Nanobody substitutions against an Actinomycetes OmdA domain containing protein

The binder covered an exposed strand of the OmdA domain containing protein from Actinomycetes, along with a neighbouring helix and nearby loops. It was a nanobody (VHH), numbered here sequentially along the chain rather than by an antibody scheme. All structures and outcomes below were computed predictions, and none was checked by experiment.

Target sequence: MLSGVEVLVADRAGWRGWLAQHHATEPAAWVILTKKGGTVTALSYEDAVLEALCFGWIDGQGRGRDAETTFIRFTPRGPKSKWSMSNVRRVALLEDEGLMTDAGRAVIEAAQADGRWDAAIAAD

Starting binder: QVQLVESGGGLVQAGDSLRLSCAASGRTSSISMMAWFRQAPGKEREFVAAITRRGGTTYYADSVRGRFTISKDNAKNTVNLRMNSLKSEDTAIYYCAASRIEIVGGGIKDRFYDYWGQGTQVTVSS

A model of the two together, with the target as the first chain:
Amino acid sequence: MLSGVEVLVADRAGWRGWLAQHHATEPAAWVILTKKGGTVTALSYEDAVLEALCFGWIDGQGRGRDAETTFIRFTPRGPKSKWSMSNVRRVALLEDEGLMTDAGRAVIEAAQADGRWDAAIAAD
Amino acid sequence: QVQLVESGGGLVQAGDSLRLSCAASGRTSSISMMAWFRQAPGKEREFVAAITRRGGTTYYADSVRGRFTISKDNAKNTVNLRMNSLKSEDTAIYYCAASRIEIVGGGIKDRFYDYWGQGTQVTVSS
Repeated sequence: MLSGVEVLVADRAGWRGWLAQHHATEPAAWVILTKKGGTVTALSYEDAVLEALCFGWIDGQGRGRDAETTFIRFTPRGPKSKWSMSNVRRVALLEDEGLMTDAGRAVIEAAQADGRWDAAIAAD
Repeated sequence: QVQLVESGGGLVQAGDSLRLSCAASGRTSSISMMAWFRQAPGKEREFVAAITRRGGTTYYADSVRGRFTISKDNAKNTVNLRMNSLKSEDTAIYYCAASRIEIVGGGIKDRFYDYWGQGTQVTVSS
């Protein structure tokens, strides 16, 4: 129903590499993550969210895949996409570690310019 | 529903080259990755080479690296395996496989492939 290429990466670096190559041209990705106790991938949900932020992408709905795995859908942030204080904090960490890219900064700058960034802080 | 049809197998001498082709038909837009596997008599099916649809990234088993080249023609929905410097240990049934998922950093497990061809025999004699 919802579109997006289904992607399996070995770890966080693999997900970052996919985003670096495809973030500007792909409309969505269904990322395969391992359920608790599984070994299909070393990519954690938190690390997937962190790398998505670096490239101006956001997590969305989950979907079951099989007994060992699940999907989480990632997409570029839209111009009306809301920000959370959790993601504001994650951005600060990513800048401190030198991981943020210009694509991620552009999306953040747009949210700062139109008040969505300040709304996330105020709602905390 | 994707159908895969291999061609190009045969009997050759050690040191010769062969080119295998795999034509995909059906819902080919759902394919994210294509690969070749092989199975020698009495052995488990093993990974040979894979190529991603997007970006054309290639992966090779160590035993074929430098001798085999995988390539694709997205317009024709075909994947080719050029096999140079063939050895007797390359004798096997070669299978084309396709996956709906893009496997970054490791496309080597047969359980990740949704569609399989019938196989084509390659025999390398001395």

At the start, E102 and V104 in the binder's CDR3 paired with the target strand through backbone hydrogen bonds, while I101 and F112 rested against its side chains. In CDR2, R54 formed a salt bridge with target E26. Each mutant was made from, and compared with, the best design so far, called the baseline.

The first mutant changed T to N at position 57 and G to L at position 107, neither of which had touched the target steadily. The pair yielded a binder predicted to grip more firmly, and it became the baseline. N57 hydrogen bonded to target Q21, and L107 lay against target L8 and A10. Either the polar contact or the added hydrophobic cover could have helped.

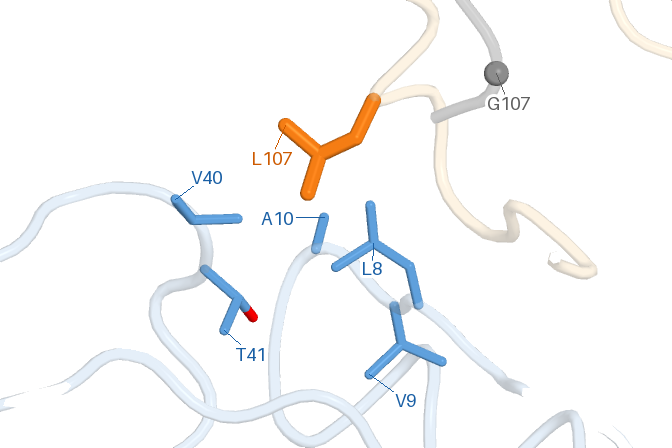
G to L at position 107 near target L8 and A10, with the old binder laid onto the new pose (old side chain gray, new one orange, target residues blue). Only one of the repeated predictions is pictured each time, with dashes for its possible hydrogen bonds; some don't hold up in repeat predictions, and the text doesn't count them.

Next came S to N at position 32, which had grazed target V5, and N to K at position 57, which had bonded to target Q21. By prediction, this left the binder holding far less tightly. No reliable pose emerged, so the loss of the Q21 bond was only a possible cause.

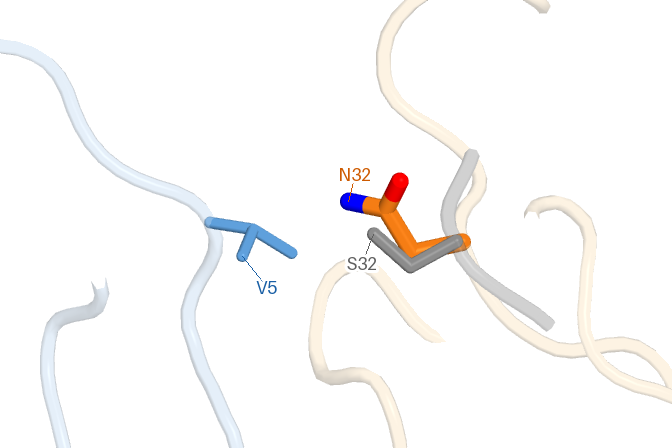
S to N at position 32, beside target V5.

In CDR3, I to P at position 103 was paired with F to L at position 112. I103 had brushed target L8, and F112 had covered target L8 and V40. Predicted affinity fell sharply, and the binder could not be placed with confidence. Proline may have distorted the paired backbone, or leucine may have covered too little surface.

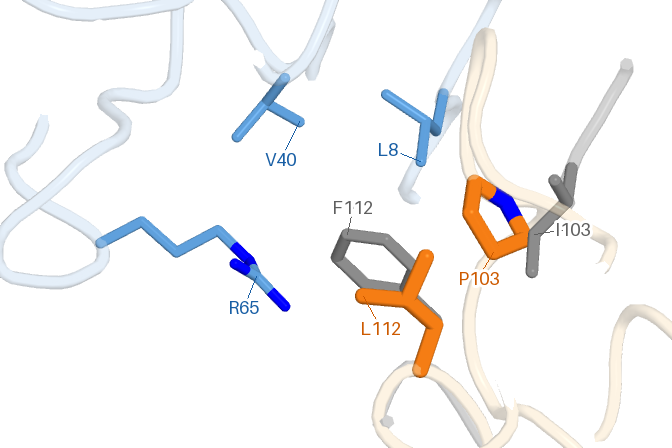
F to L at position 112 and I to P at position 103, laid onto the earlier pose near target L8, V40 and R65.

Another mutant changed M to Q at position 33, which had no steady contact, and F to W at position 112, over target L8 and V40. Put simply, the binder was expected to stick far more tightly, and both substitutions entered the baseline. Q33 still made no steady contact, while W112 met the same residues as before. Its larger ring plausibly covered them better, although an indirect effect of Q33 could not be excluded.

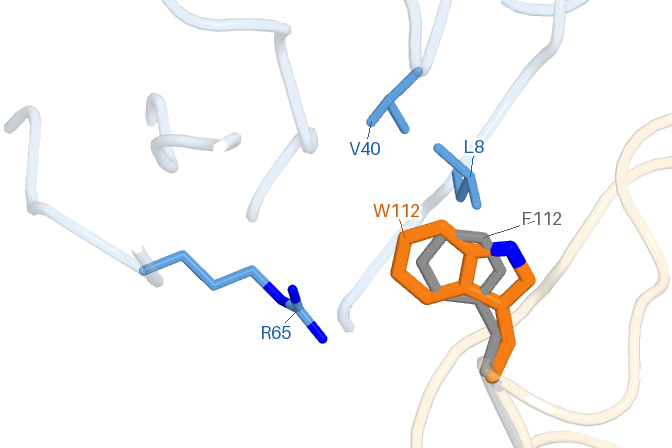
F to W at position 112, beside target L8, V40 and R65.

R to Y at position 100, L to F at position 107 and R to Y at position 111 came together. The old residues had, respectively, grazed target E6, covered target L8 and A10, and formed a salt bridge with target E68. Next to the baseline, this mutant was predicted to bind far worse. It had no dependable pose, but removing two positive charges near acidic target residues was a plausible cost.

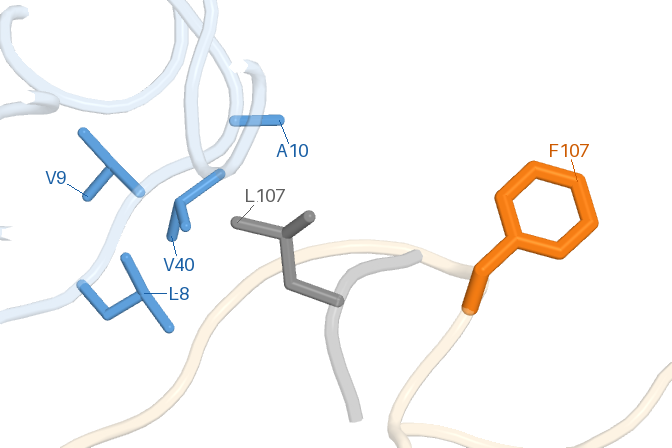
L to F at position 107, laid onto the earlier pose near target L8, A10 and V40.

R to N at position 54 replaced the partner of target E26, while L to Y at position 107 replaced the cover on target L8 and A10. Computed affinity was down by a wide margin. N54 only brushed target H22. Y107 gave up L8, lying against target A10 and V40 and bonding to the V40 backbone, and binder E102 lost a hydrogen bond to target W18. The new contacts apparently did not repay these losses.

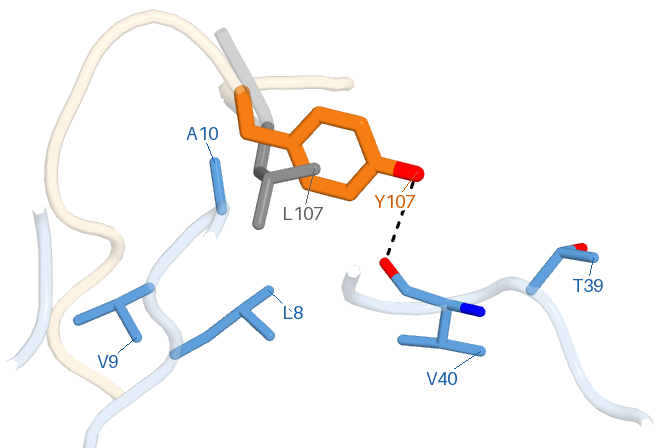
L to Y at position 107, among target L8, A10, T39 and V40.

The same L to Y at position 107 was then combined with G to L at position 55, where glycine had lightly touched target Q21. This yielded a binder modelled to grip far less firmly. L55 reached target H22 and E26, and binder N57 gained a bond to H22. Y107 kept target L8 and A10 and bonded to the V40 backbone. Binder E102 again lost its bond to target W18, which may have mattered more than the additions.

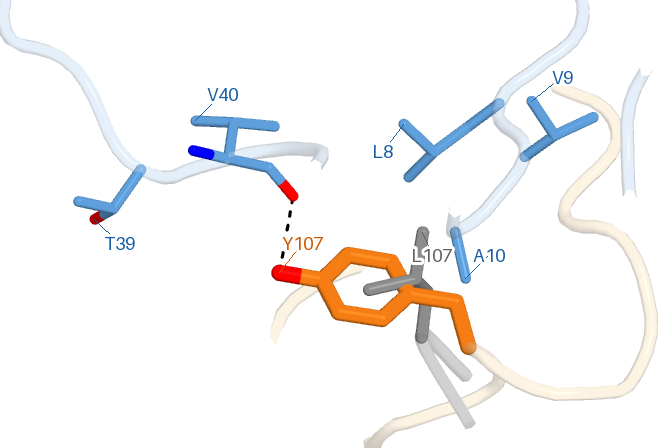
L to Y at position 107, with target L8, V9, A10 and V40.

S to T at position 32, beside target V5, accompanied R to E at position 54, the partner of target E26. The prediction was that these left the binder holding less tightly. T32 had no steady contact, and E54 put a negative charge near E26. Repulsion was a likely contributor, despite a new contact between binder W112 and target R65.

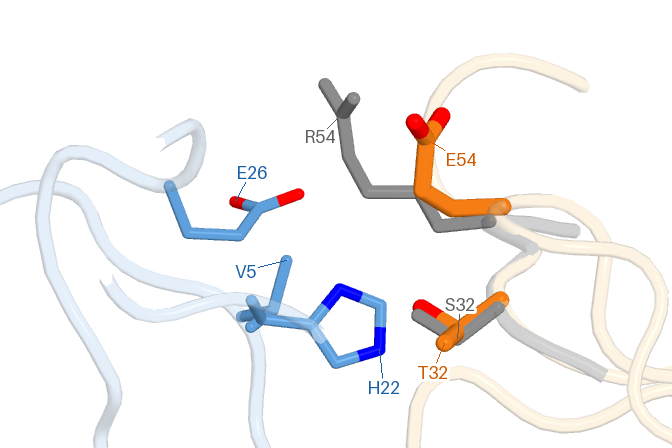
R to E at position 54 and S to T at position 32, near target V5, H22 and E26.

E to N at position 102 and V to I at position 104 altered both residues paired with the target strand. E102 had also bonded to target W18, and V104 had rested on target V9. Predicted affinity dropped far below the baseline, with no trustworthy pose. Asparagine may have been too short to reach W18, or isoleucine too bulky beside the strand.

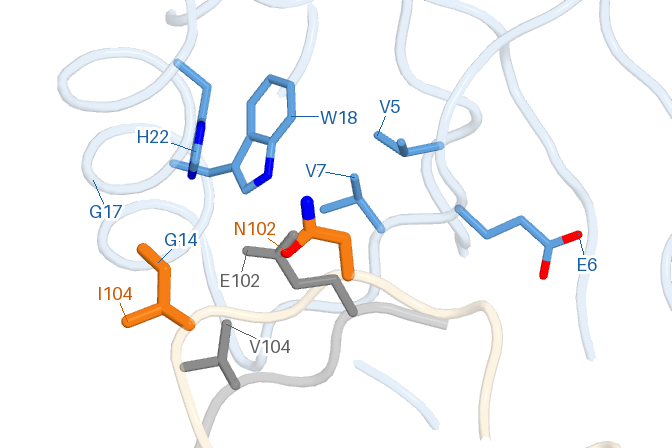
E to N at position 102 and V to I at position 104, near target E6, G14 and W18.

R to Y at position 100, at the edge of target E6, was tried with L to A at position 107, over target L8 and A10. In short, the binder was expected to stick far less tightly. Neither new residue touched the target steadily. Binder I103 also lost its packing against target L8, and binder R111 its salt bridge with target E68, suggesting a wider loosening of CDR3.

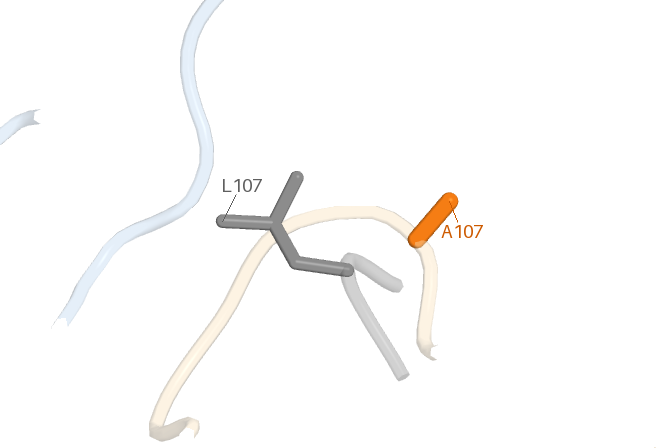
L to A at position 107, with the old binder laid onto the new pose and no target residue near enough to draw.

R to Y at position 54 and E to I at position 102 replaced the polar partners of target E26 and W18. Against the baseline, the mutant was computed to bind far worse. Y54 found no steady contact. I102 kept the backbone pairing and met target V5, but its side chain could not hydrogen bond to W18, and binder I103 slipped off target L8. Backbone pairing alone seemed insufficient.

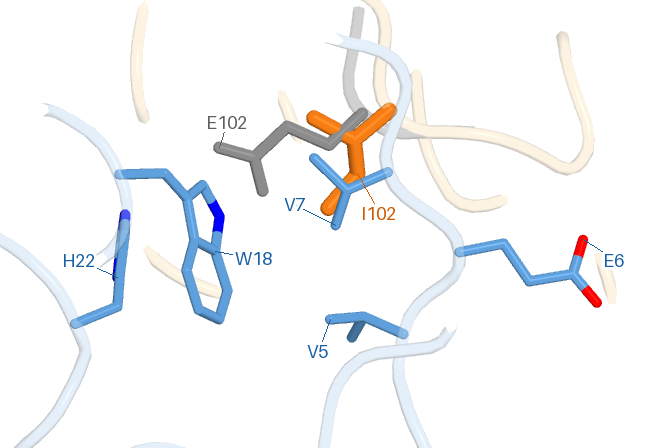
E to I at position 102, near target V5, E6 and W18.

G to A at position 55, which had grazed target Q21, came with I to V at position 103, which had rested on target L8. The affinity prediction came back sharply down. A55 brushed target Q21 and H22, V103 still met L8, and binder E102 gained contact with target V5. These contacts did not explain the loss.

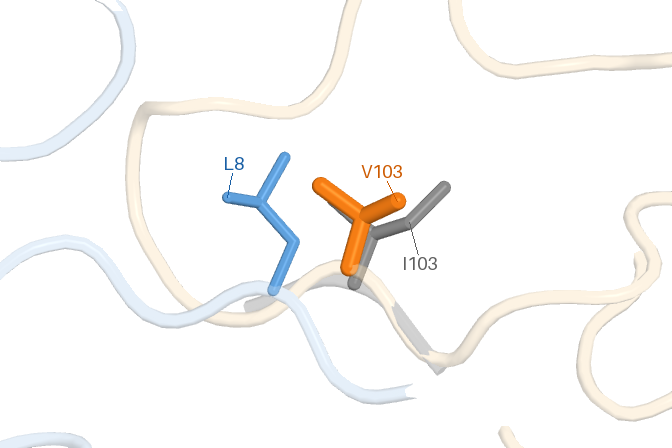
I to V at position 103, beside target L8.

S to I at position 32 and I to Y at position 103 enlarged the side chains next to target V5 and L8, respectively. They yielded a binder with a far weaker predicted grip. Its placement was uncertain, so crowding at either site remained a guess.

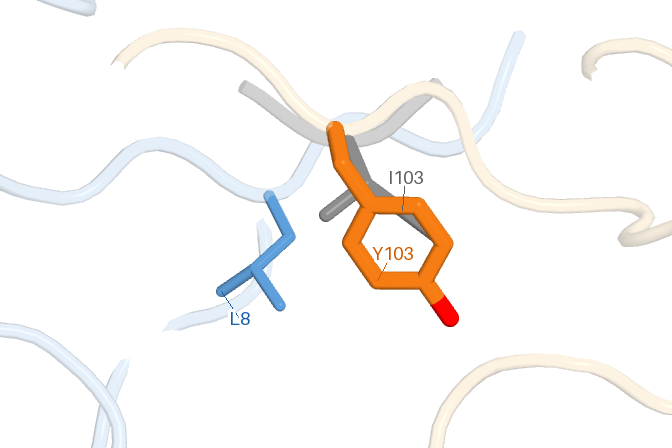
I to Y at position 103, beside target L8.

Another mutant combined S to Q at position 32, R to T at position 54 and I to V at position 101. S32 had grazed target V5, R54 had paired with target E26, and I101 had nestled against target E6, V7, L8 and I32. According to the prediction, the binder was left holding far less tightly. Q32 met target V5, T54 met target H22 and W112 reached target R65, but V101 no longer touched L8. Losing the L8 or E26 contact may have outweighed those gains.

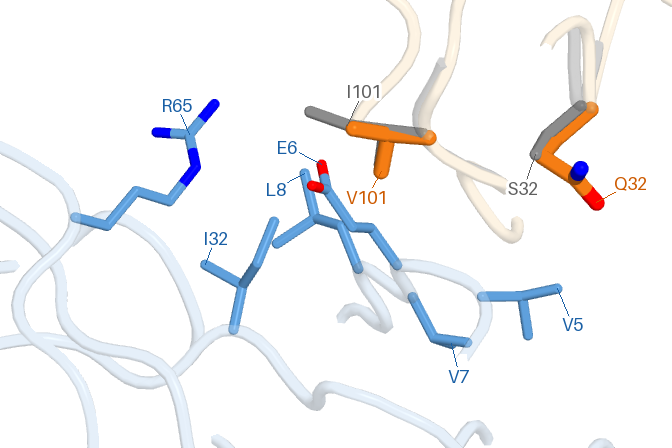
I to V at position 101 and S to Q at position 32, near target V5, E6, L8 and I32.

R to I at position 54, N to S at position 57 and W to F at position 112 changed the partners of target E26, Q21 and the L8 and V40 patch. Modelled affinity decreased greatly. I54 lay against target V5, H22 and E26 without a salt bridge, while S57 and F112 kept the existing partners. The smaller ring was a reasonable suspect, given the earlier gain with tryptophan, but its effect was not isolated.

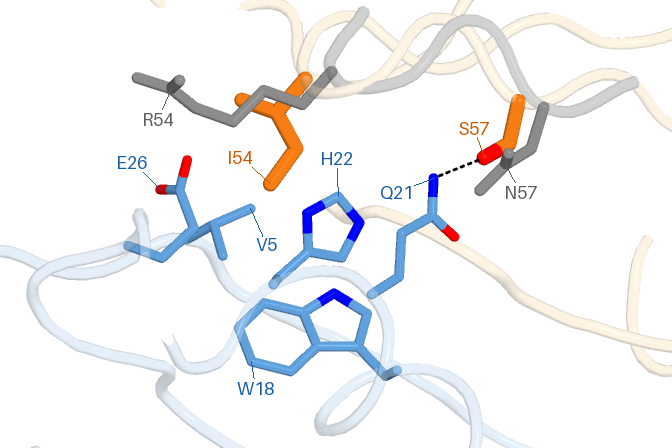
R to I at position 54 and N to S at position 57, near target V5, Q21, H22 and E26.

G to V at position 55, beside target Q21, was paired with R to H at position 111, the partner of target E68. Put simply, the binder was predicted to stick less tightly. V55 met target H22, but H111 made no steady contact and binder I103 lost target L8. Histidine, being shorter and mostly uncharged, was probably a poor replacement in the salt bridge.

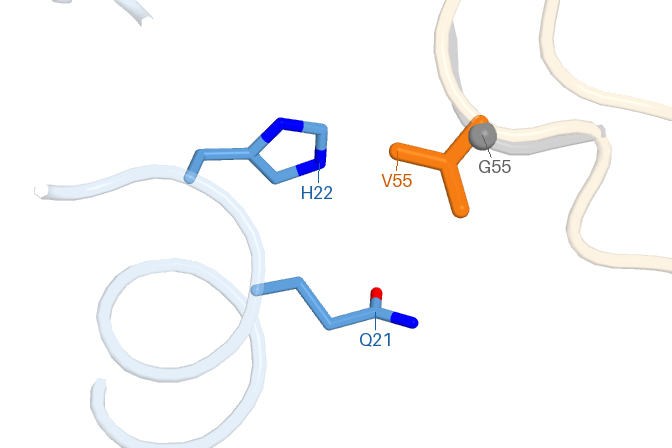
G to V at position 55, beside target Q21 and H22.

S to N at position 32, R to L at position 54 and I to W at position 108 came together. S32 had grazed target V5, R54 had paired with target E26, and I108 had made no steady contact. Next to the baseline, this mutant was predicted to bind better, and all three substitutions were kept. N32 and L54 both settled against target V5, with L54 also touching E26, while W108 had no steady partner. Binder V104 gained a backbone bond to target A10 and contact with target G14. Better cover of V5 or the longer strand pairing may have compensated for the lost salt bridge.

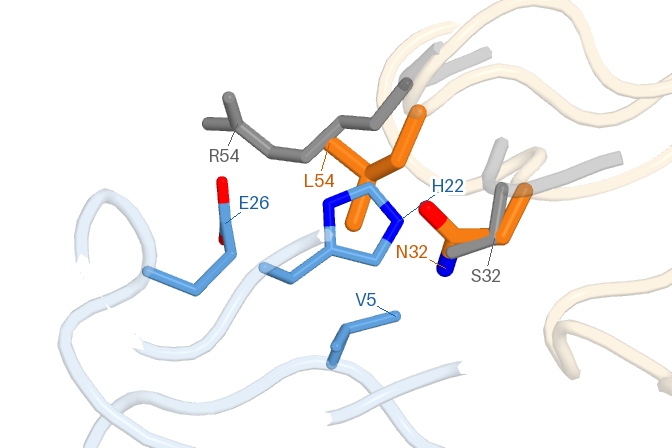
R to L at position 54 and S to N at position 32, near target V5, H22 and E26.

That mutant was the best design overall, with a confidently modelled interface and far better predicted binding than the start. It carried N32, Q33, L54, N57, L107, W108 and W112.

Final binder: QVQLVESGGGLVQAGDSLRLSCAASGRTSSINQMAWFRQAPGKEREFVAAITRLGGNTYYADSVRGRFTISKDNAKNTVNLRMNSLKSEDTAIYYCAASRIEIVGGLWKDRWYDYWGQGTQVTVSS

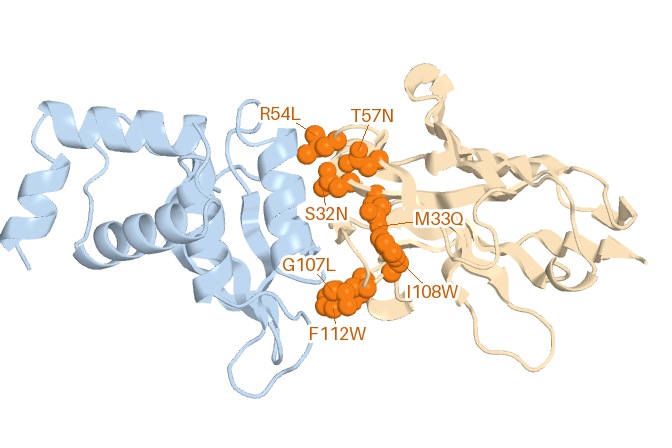
The final complex, with the target pale blue, the binder pale orange and side chains that differ from the start as orange spheres.

The predictions favored a CDR3 that paired its backbone with target E6, L8 and A10 through positions 102 and 104, and surrounded target L8 with hydrophobic side chains: isoleucine at 101 and 103, leucine at 107 and tryptophan at 112. Around this core they favored valine at 104 against target V9, glutamate at 102 for target W18, arginine at 111 for target E68 and asparagine at 57 for target Q21. The salt bridge to target E26 was dispensable in the design where binder L54 and N32 covered target V5, although every other replacement at 54, even isoleucine, appeared in a mutant predicted to be weaker.

The predictions disfavored mutants with a negative charge facing target E26, a residue larger than glycine at binder position 55, or a replacement for any of the favored CDR3 residues, including alanine or an aromatic ring at 107. Extra contacts alone did not ensure a gain. Because substitutions always came in groups, these preferences were better supported as combinations than as rules for single residues.